Engineer: The target is the sulfurtransferase complex subunit TusB from Ferrimonas: MSSLASLPTLHTLSQICANPDALMQQLRYRNNGDPVLLLQDAVLMAQQPRFSDSLNQLQLYILNDDLVARGVTIAPNVNATIIDYSQFVQLTLNTQQQVAW

The starting antibody Fv, numbered sequentially along each chain, is: VH: QVQLQQSGDDLVKPGASVKLSCKASGYTSKINLIDWIKQRPGQGLEWIGRILVSKGEIYYNEIFKGKATLTVDISSSTAYIQLSSLSSEDSAVYFCARLDLDYKALDYWGQGTSVTVSS VL: DIQMTQSPASLSASVGETVTITCRTSGDVGINFAWYQQKQGKSPQLLVYNADNLADGVPSRFSGSGSVTQYTLKISSLQPEDFGNYYCQHLYQGLLTFGGGTKVEIK

A model of the two together, with the target as the first chain:
């Protein structure tokens, strides 16, 4: 008899990482299928091509309000889901816990 | 300081509708989630639904769809619940409470509004 | 849906005793678990969030524990103001569910 599966963990980043290796080191404890959300200054990584390959390894979400506030245009090859505050609430409530790095 | 002020108690007839209010104040976050909870006399707590006050987004407990309608006046930060086709089973205290998104728990509660459906 | 059973439904205890209230779930709800105290004629008040964190102003004689499918509220050295009703709560995929409650009475 199967039970309901555990929900994934939401990983949030609010600061830019020094380089792509630092980004992946910060996220080393994530499980496959765990969403990653960029908030605040972390959204700046999405416009920088040096981060694109690392970001594309993630199930990536970016808060639109933080992009707009910083005038950020996401680099063309970054695969990310852009979300508003309502979608952020739903993402959070659909995870077992959130961890801020 | 977060405060939730609810409207006064109501005595209503079977088959009528009632609309209760919950005014939120002191909230400093862009995310303000208000949940509604029912408690029948001498019984436990039942979750009715949730509203994101800044956007008017609504989420229902399935068993209350058709009974409860949640709305909000964004400019006044006032959440509303309308209960339709009232029966004696709807006689209860109705609470509003803030859902803290980090705690995933109800950290501030209104004082409750008693609805009595007379037969 | 995830079922939840809170036990006992009632208990009697004397001031100074330690009591334990348990909630069991039919599936893994992780740490999205909370406990509330409700005194006669009042609104519920949050005691514990994230399974084992005390809310602000809650005395240290309250403690929460548990994970996965079993959660416990312990009240050490009961005080006169601790008598009342206690409810557990889980949140799963945005759905909020309360336990049936436990009435704690003076023996």
């Amino acid at each position: 008899m199967s039970s309901l599966a555990s929900l994934p963990t939401l990983h949030t980043l609010s600061q830019i990482c020094a380089n792509p290796d630092a980004l992946m080191q910060q996220l080393r404890y994530r499980n496959n299928g765990d969403p990653v959300l960029l908030l605040q200054d972390a959204v700046l990584m999405a416009q920088q091509p040096r981060f694109s390959d690392s970001l594309n390894q993630l199930q990536l979400y970016i808060l639109n309000d933080d992009l707009v506030a910083r005038g950020v245009t996401i680099a063309p090859n970054v695969n990310a889901t852009i979300i508003d505050y309502s979608q952020f609430v739903q993402l959070t409530l659909n995870t077992q816990q959130q961890v801020a790095w | 300081q977060v405060q939730l002020q609810q409207s006064g108690d109501d005595l209503v007839k079977p088959g009528a509708s009632v609309k209760l209010s919950c005014k939120a104040s002191g909230y400093t976050s862009k995310i303000n989630l208000i949940d509604w909870i029912k408690q029948r006399p001498g019984q436990g707590l039942e979750w009715i639904g949730r509203i994101l006050v800044s956007k008017g987004e609504i989420y229902y407990n399935e068993i209350f769809k058709g009974k409860a309608t949640l709305t909000v006046d964004i400019s006044s930060s006032t959440a509303y619940i309308q209960l339709s086709s009232l029966s004696s089973e709807d006689s209860a205290v109705y609470f509003c409470a803030r859902l803290d998104l980090d705690y995933k728990a109800l950290d501030y509660w209104g004082q409750g509004t008693s609805v009595t459906v007379s037969s | 849906d995830i079922q939840m059973t809170q036990s006992p439904a009632s208990l009697s205890a004397s001031v100074g005793e330690t009591v334990t209230i348990t909630c069991r779930t039919s599936g893994d709800v992780g740490i999205n678990f909370a406990w509330y105290q409700q005194k006669q004629g009042k609104s519920p008040q949050l005691l514990v969030y994230n399974a084992d964190n005390l809310a602000d102003g809650v005395p240290s004689r309250f403690s929460g524990s548990g994970s996965v499918t079993q959660y416990t509220l312990k009240i050490s050295s009961l005080q006169p103001e601790d008598f009342g009703n206690y409810y557990c709560q889980h949140l799963y995929q945005g759905l909020l569910t309360f336990g049936g409650g436990t009435k704690v009475e003076i023996k």

Analyst: Every structure and every effect on binding here comes from computation, not measurement.

Engineer: The first round is heavy Leu52Val, in CDR-H2, where the leucine rests against target Ser86. What happens?

Analyst: It is predicted to be harmful, and the parent stays. The variant has no reliable bound pose. Valine is also hydrophobic, but it is shorter and branches nearer the backbone, so leucine's particular shape may matter.

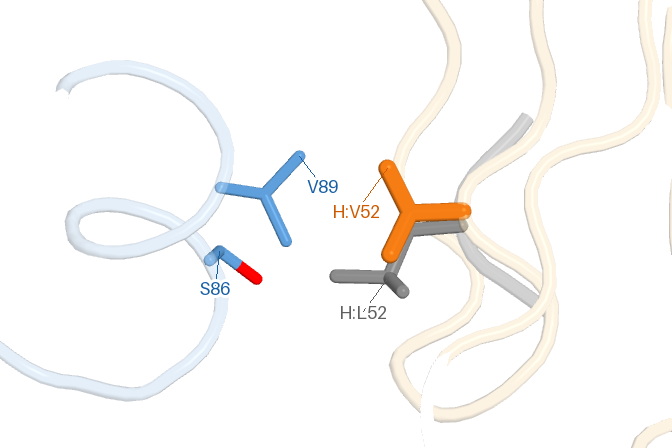
Heavy Leu52Val beside target Ser86 and Val89, with the old side chain gray, the new one orange and target residues blue. Throughout, dashed lines are the polar contacts of just the one model drawn; the discussion ignores those that don't recur across predictions.

Engineer: Next come heavy Ile31Thr, Lys55Glu and Asp102Ser, with light Gln93Lys. Heavy Ile31 lies against target Tyr85, Phe88 and Val89, and heavy Lys55 forms a salt bridge with target Asp84. Heavy Asp102 grazes target Gln98, and light Gln93 grazes target Leu7, Leu93 and Asn94.

Analyst: The modelled interface improves, and this becomes the parent. Heavy Thr31 and Ser102 keep their predecessors' contacts, while light Lys93 settles against target Leu7, plausibly using its long hydrocarbon stem. Yet heavy Glu55 puts a negative charge near target Asp84, and light Asp28 loses its hydrogen bond to target Ser6. The contacts don't readily explain the gain, and no single mutation can take credit.

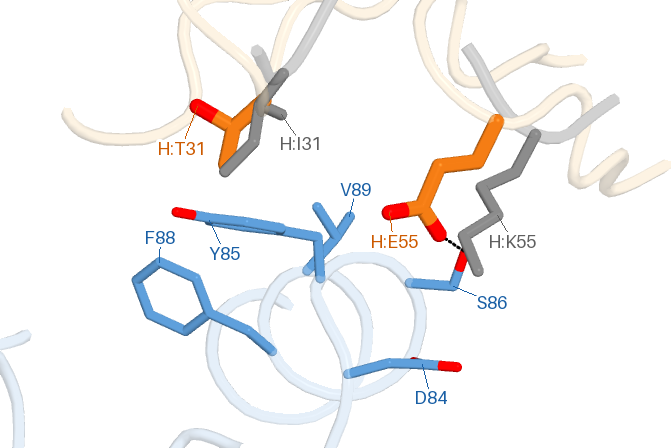
Heavy Ile31Thr and Lys55Glu with target Asp84, Tyr85, Ser86, Phe88 and Val89.

Engineer: What about heavy Leu99Ala? That CDR-H3 leucine only brushes target Leu93.

Analyst: It underperforms in silico and is dropped. Alanine makes no lasting target contact, and heavy Leu101 loses a backbone hydrogen bond to target Gln98. The leucine may help support its loop.

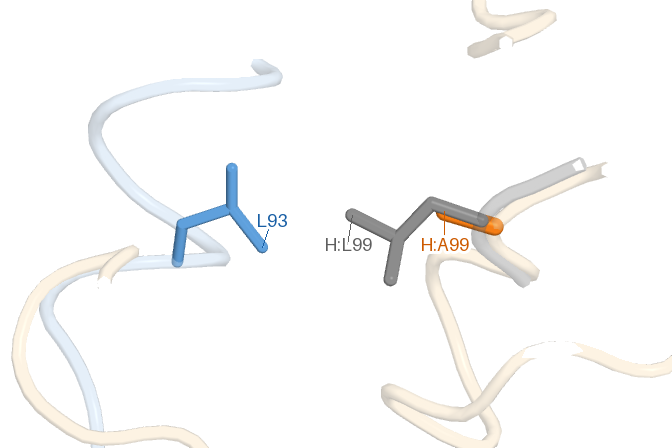
Heavy Leu99Ala near target Leu93.

Engineer: And light Gly30Asp, in CDR-L1, where the glycine just reaches target Gln96?

Analyst: Predicted affinity increases, so the mutation is carried forward. Aspartate supplies a side chain that lies against target Gln96, and heavy Glu55 gains a hydrogen bond to the backbone of target Ser86. These apparently outweigh the losses: light Leu91's packing and light Gly94's backbone bond, both with target Leu93, and heavy Leu101's backbone bond to target Gln98.

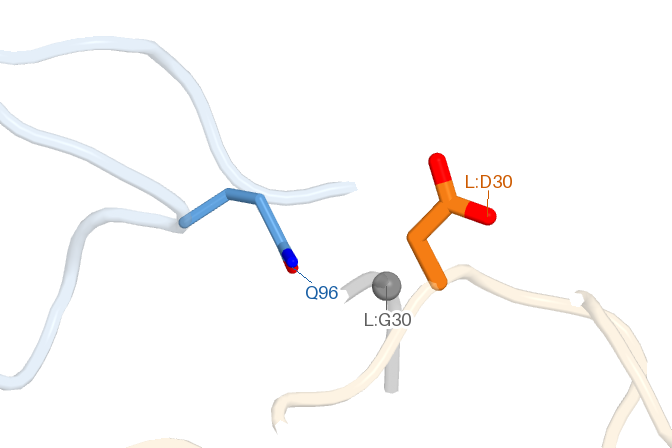
Light Gly30Asp beside target Gln96.

Engineer: Now light Tyr92Asn, in CDR-L3. The tyrosine packs against target Leu4 and Leu7 and hydrogen-bonds to the backbone of target Ala5.

Analyst: The modelled interface deteriorates sharply, and the parent stands. Asparagine only skims target Leu7, and light Ile2 loses target Leu4, although heavy Glu55 gains contact with target Tyr85. A small amide probably cannot both cover the leucines and reach the backbone as tyrosine does.

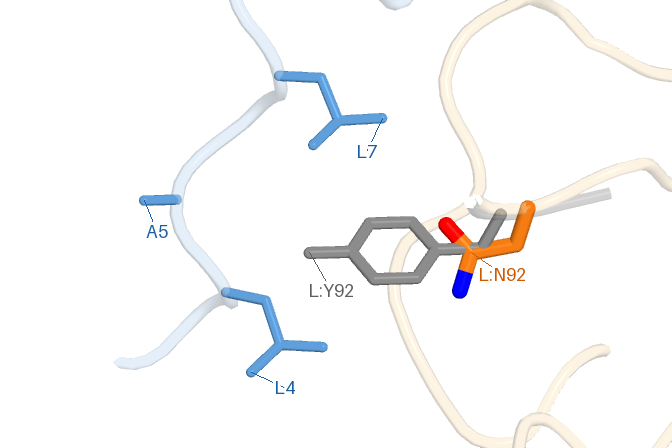
Light Tyr92Asn with target Leu4, Ala5 and Leu7.

Engineer: Take heavy Asn32Phe with heavy Tyr59Gln. The asparagine has no stable target contact, while the tyrosine leans on target Gln90 and hydrogen-bonds to it.

Analyst: The pair outperforms the parent in silico and replaces it. Heavy Phe32 makes no steady contact either, and heavy Gln59 only grazes target Gln90 and Leu93. However, heavy Thr31, Leu52 and Glu55 all gain packing against target Tyr85. The loops may sit better around that ring, though either mutation could be responsible.

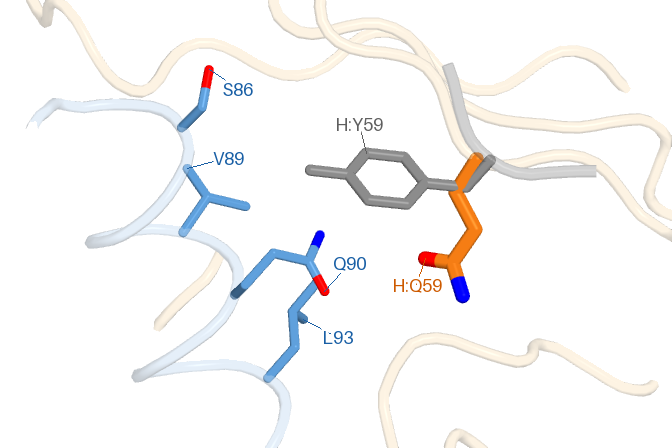
Heavy Tyr59Gln with target Ser86, Val89, Gln90 and Leu93.

Engineer: How about heavy Lys30Glu and Ser102Leu, plus light Leu91Asn and Tyr92Phe? Heavy Lys30 rests on target Tyr85, heavy Ser102 brushes target Gln98, and light Leu91 brushes target Leu93. Light Tyr92 holds target Leu4, Ala5 and Leu7.

Analyst: Predicted affinity decreases steeply, so none is kept. The pose shifts, and heavy Leu102 makes a backbone hydrogen bond to target Gln59, while the other new residues have no steady contact. Heavy Thr31, Glu55 and Lys104 lose interactions with target Tyr85, Ser86 and Thr92, respectively. Removing the tyrosine's hydroxyl may contribute, but its effect is not isolated.

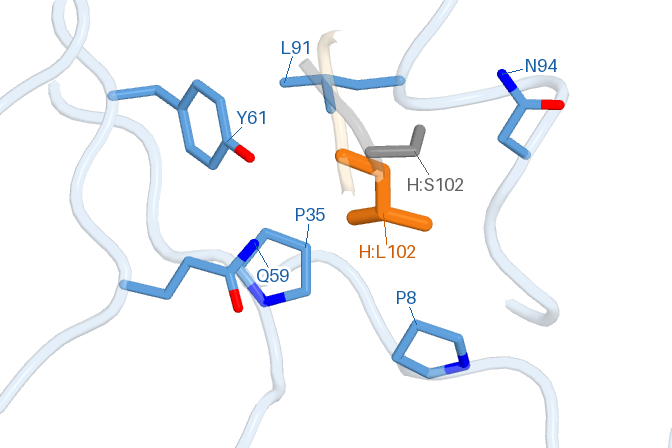
Heavy Ser102Leu, with the old binder laid onto the new pose, near target Pro8, Pro35, Gln59, Tyr61, Leu91 and Asn94.

Engineer: What does light Tyr92Pro do alone, given the tyrosine's contacts with target Leu4, Ala5 and Leu7?

Analyst: It is predicted to be harmful and is set aside. Proline holds none of them. Light Lys93 also loses target Leu7, and light Asn32 loses its hydrogen bond to the backbone of target Gln96. Proline's small ring has no hydrogen-bond donor and restricts the backbone, which may disturb its neighbors.

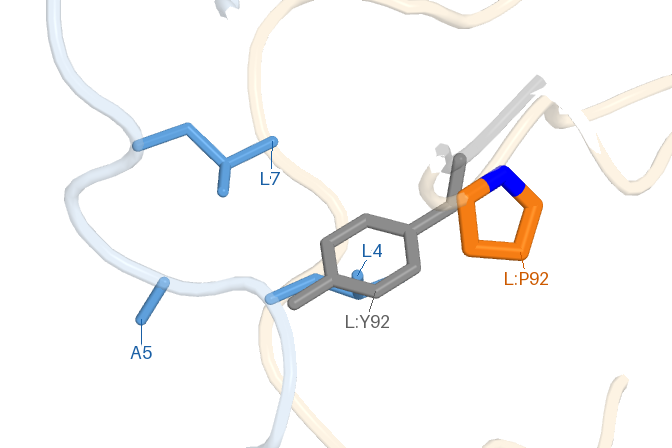
Light Tyr92Pro with target Leu4, Ala5 and Leu7.

Engineer: Then there are heavy Thr31Ile and Gln59Tyr, with light Asp30Gly and Lys93Leu. Heavy Thr31 contacts target Tyr85, Phe88 and Val89, and heavy Gln59 skims target Gln90 and Leu93. Light Asp30 now only grazes target Gln96, and light Lys93 lies against target Leu7.

Analyst: This variant underperforms badly in silico, leaving the parent in place. Heavy Ile31 and light Gly30 keep the same contacts, heavy Tyr59 rests on target Gln90, and light Leu93 turns to target Asn94. Light Asp28 regains its bond to target Ser6, and heavy Glu55 leaves target Asp84. But heavy Leu52 loses target Tyr85, and heavy Glu55 its bond to the backbone of target Ser86. That looser hold on the helix may be the cost, though blame cannot be assigned to one mutation.

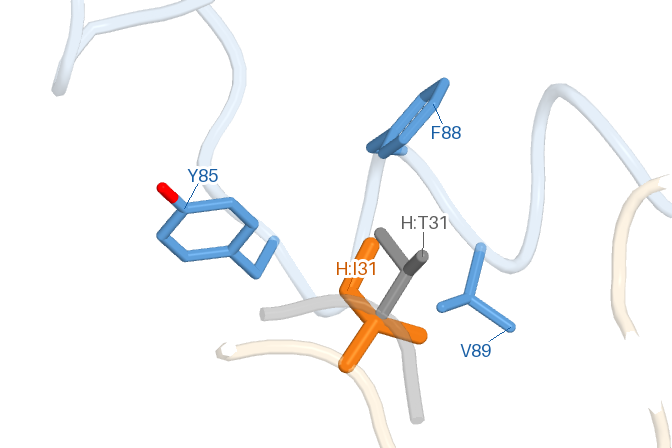
Heavy Thr31Ile with target Tyr85, Phe88 and Val89.

Engineer: And heavy Ile58Ala with light Leu96Ile? Neither original residue touches the target consistently.

Analyst: They are predicted to be harmless but bring no gain, so the parent stays. Both replacements remain out of steady contact, which probably explains the tolerance, although heavy Glu55 loses its packing against target Tyr85.

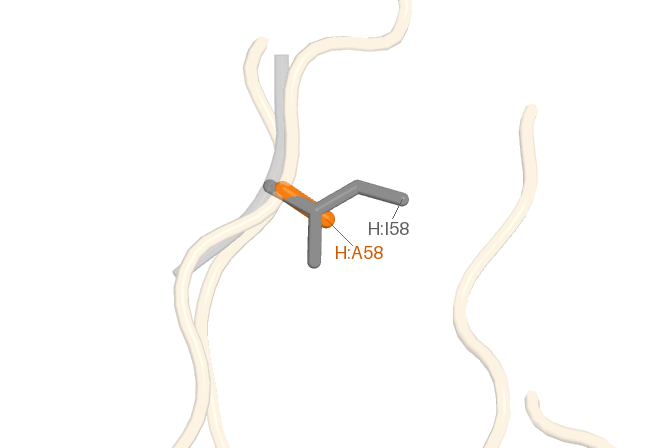
Heavy Ile58Ala, with no target residue close enough to be drawn.

Engineer: Consider heavy Lys30Arg, Arg50Asp, Leu99Lys and Leu101Arg. On the target, Tyr85 meets the lysine, and Leu93 lightly touches heavy Arg50 and Leu99. Heavy Leu101 packs against target Val89, Thr92 and Leu93.

Analyst: The modelled interface deteriorates severely, and the set is discarded. No dependable pose emerges. Putting charges in place of leucines beside a largely hydrophobic helix face is a plausible cause, but the charge reversal at heavy position 50 could also matter.

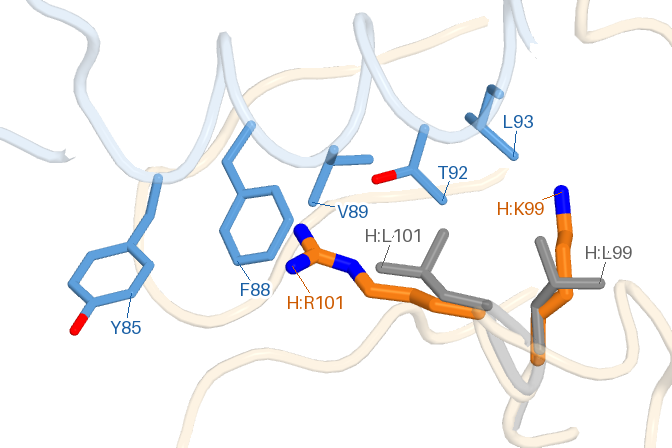
Heavy Leu101Arg and Leu99Lys, laid onto the parent's pose, near target Tyr85, Phe88, Val89, Thr92 and Leu93.

Engineer: What of heavy Leu33His, Ser54Ala, Gln59Met and Leu99Phe? Heavy Leu33 sits against target Val89. The others make glancing contacts: the serine with target Tyr85, the glutamine with target Gln90 and Leu93, and heavy Leu99 with target Leu93.

Analyst: Together they are predicted to be very harmful, and the parent remains. The complex cannot be placed with confidence. A polar histidine may suit target Val89 poorly, or phenylalanine may crowd the site, but this round cannot separate the causes.

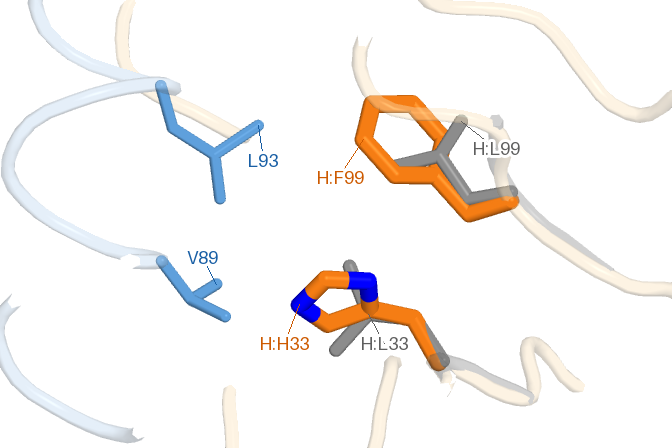
Heavy Leu33His and Leu99Phe, laid onto the parent's pose, near target Val89 and Leu93.

Engineer: Now heavy Ile58Ala is paired with heavy Leu106Phe, also a position without lasting target contact.

Analyst: Predicted affinity is about level, and neither is adopted. The new side chains make no steady contact either, and heavy Glu55 loses its hydrogen bond to the backbone of target Ser86. That bond alone seems not to be decisive.

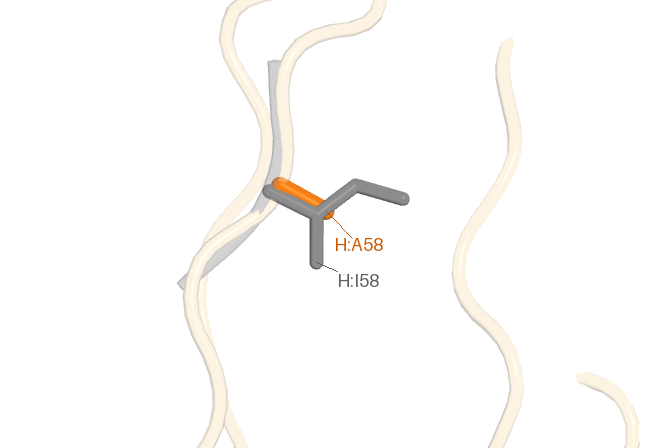
Heavy Ile58Ala, with no target residue near enough to show.

Engineer: What about heavy Leu52Phe? In this parent the leucine touches target Tyr85, Ser86 and Val89.

Analyst: Predicted affinity decreases, so leucine stays. Phenylalanine reaches the same residues, but heavy Glu55 loses its packing on target Tyr85 and its bond to the backbone of target Ser86. Heavy Lys104 gains contact with target Leu93, and light Asp28 bonds to the backbone of target Leu4, without making up the difference. Given the valine result, this spot seems to favor leucine's size and shape.

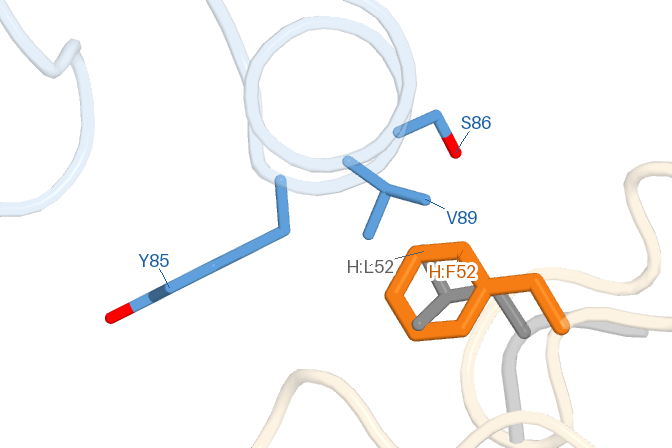
Heavy Leu52Phe with target Tyr85, Ser86 and Val89.

Engineer: Take heavy Leu33Trp with heavy Lys104Met. The leucine contacts target Val89, while the lysine lies along target Thr92 and hydrogen-bonds to the backbone of target Thr92 and Thr95.

Analyst: The pair underperforms by a wide margin in silico and is rejected. There is no trustworthy pose to inspect. Methionine lacks the amino group that can donate to backbone carbonyls at the helix end, and tryptophan may be too bulky. Either could account for it.

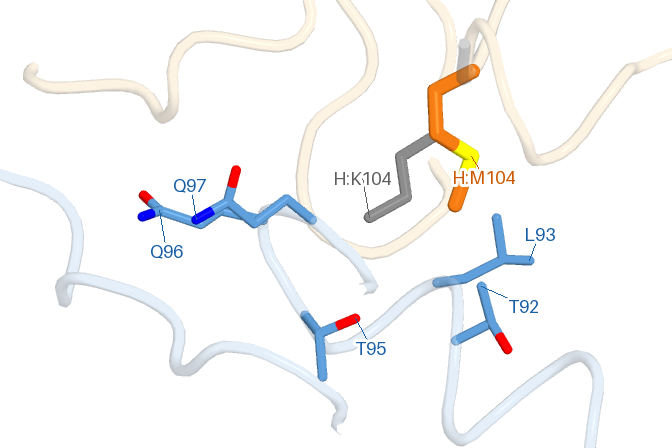
Heavy Lys104Met, laid onto the parent's pose, near target Thr92, Leu93, Thr95, Gln96 and Gln97.

Engineer: And light Gly27Asp, where the CDR-L1 glycine skims target Leu4?

Analyst: The modelled interface is essentially unchanged in quality, so the parent is retained. Aspartate does rest against target Leu4, but a charged group probably gains little from a hydrophobic neighbor.

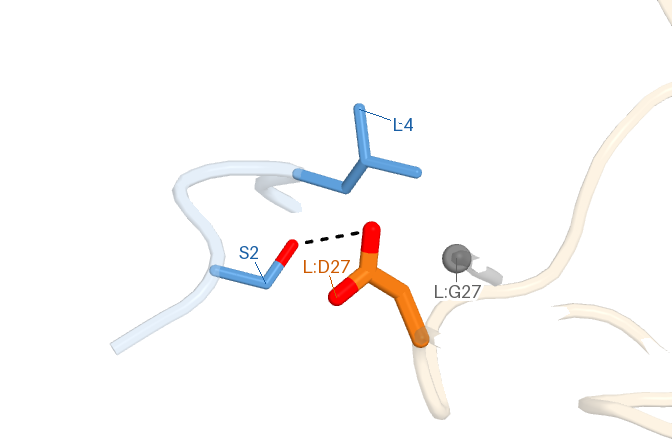
Light Gly27Asp beside target Ser2 and Leu4.

Engineer: How does heavy Leu106Phe fare alone, with the leucine making no stable target contact?

Analyst: It is predicted to be harmless, with no real advantage, and is not kept. Light Asp30 gains packing against target Gln96, and light Tyr92 against target Ala5. The phenylalanine itself stays out of steady contact, which may be why it matters little.

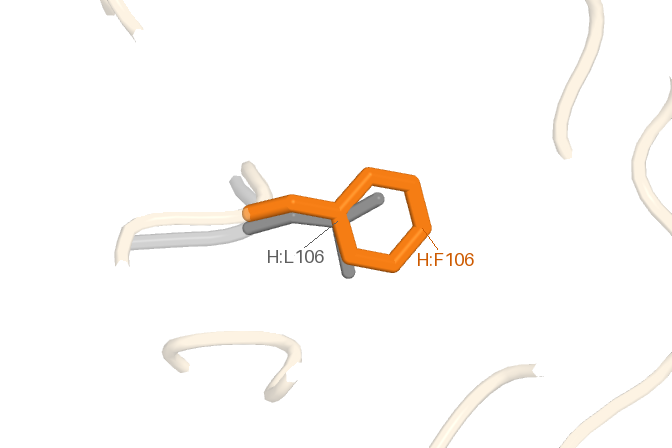
Heavy Leu106Phe, with no target residue within drawing range.

Engineer: Next are heavy Leu99Tyr and light Asp30Glu, Asn32Val and Gly94Asp. Heavy Leu99 and light Gly94 graze target Leu93. Light Asp30 grazes target Gln96, and light Asn32 hydrogen-bonds to that residue's backbone.

Analyst: Predicted affinity decreases greatly, and the parent holds. No convincing pose is found. Valine's side chain cannot make asparagine's hydrogen bond, and extra bulk or charge near target Leu93 may fit poorly, but these remain guesses.

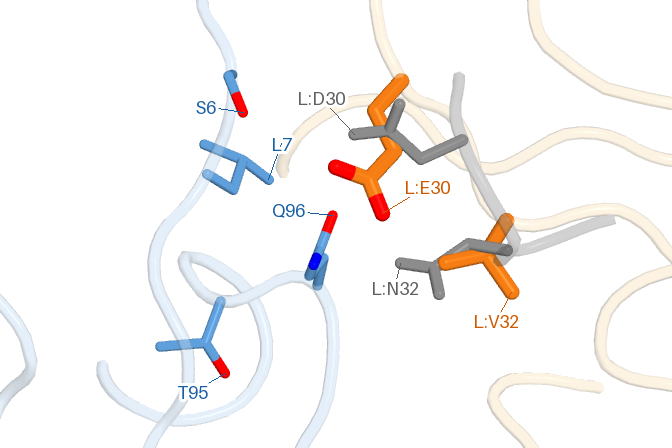
Light Asp30Glu and Asn32Val, laid onto the parent's pose, near target Ser6, Leu7, Thr95 and Gln96.

Engineer: Which design comes out best overall?

Analyst: The parent from round six, which carries heavy Ile31Thr, Asn32Phe, Lys55Glu, Tyr59Gln and Asp102Ser, with light Gly30Asp and Gln93Lys. It far outperforms the start in silico, and its interface is confidently modelled: VH: QVQLQQSGDDLVKPGASVKLSCKASGYTSKTFLIDWIKQRPGQGLEWIGRILVSEGEIQYNEIFKGKATLTVDISSSTAYIQLSSLSSEDSAVYFCARLDLSYKALDYWGQGTSVTVSS VL: DIQMTQSPASLSASVGETVTITCRTSGDVDINFAWYQQKQGKSPQLLVYNADNLADGVPSRFSGSGSVTQYTLKISSLQPEDFGNYYCQHLYKGLLTFGGGTKVEIK

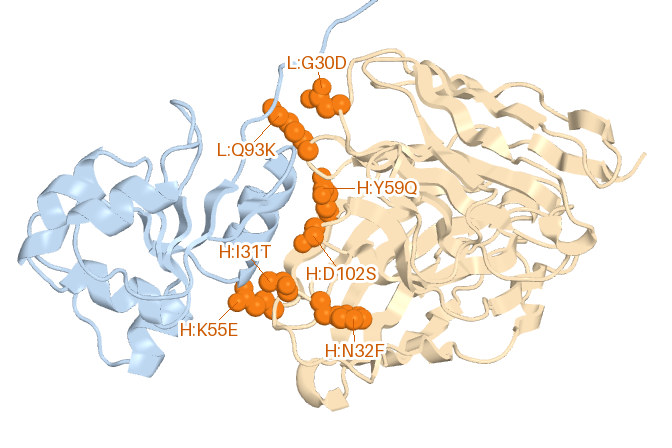
The whole final complex, with the target pale blue, the binder pale orange and the side chains that differ from the start as orange spheres.

Engineer: So what does this target want from a binder?

Analyst: The predictions favor a close fit along the target helix from Tyr85 to Leu93. Heavy Lys30 and Thr31 lie against target Tyr85, and medium-sized hydrophobic side chains, heavy Leu33, Leu52 and Leu101, gather around target Val89. Polar partners flank them: heavy Glu55 bonds to target Ser86 despite the nearby Asp84, while heavy Lys104 and light Asn32 donate hydrogen bonds to the target backbone at Thr92, Thr95 and Gln96. At the target's N-terminus, light Tyr92 supplies both a ring and a hydrogen bond, with light Ile2 and Lys93 helping to cover target Leu4 and Leu7.

Single mutations support aspartate over glycine at light position 30, and argue against replacing light Tyr92 with a small residue, shrinking heavy Leu99, or making heavy Leu52 smaller or larger. Combined mutations also suggest, less certainly, avoiding charges or bulky rings in place of the central leucines, and keeping the donors that reach the target backbone.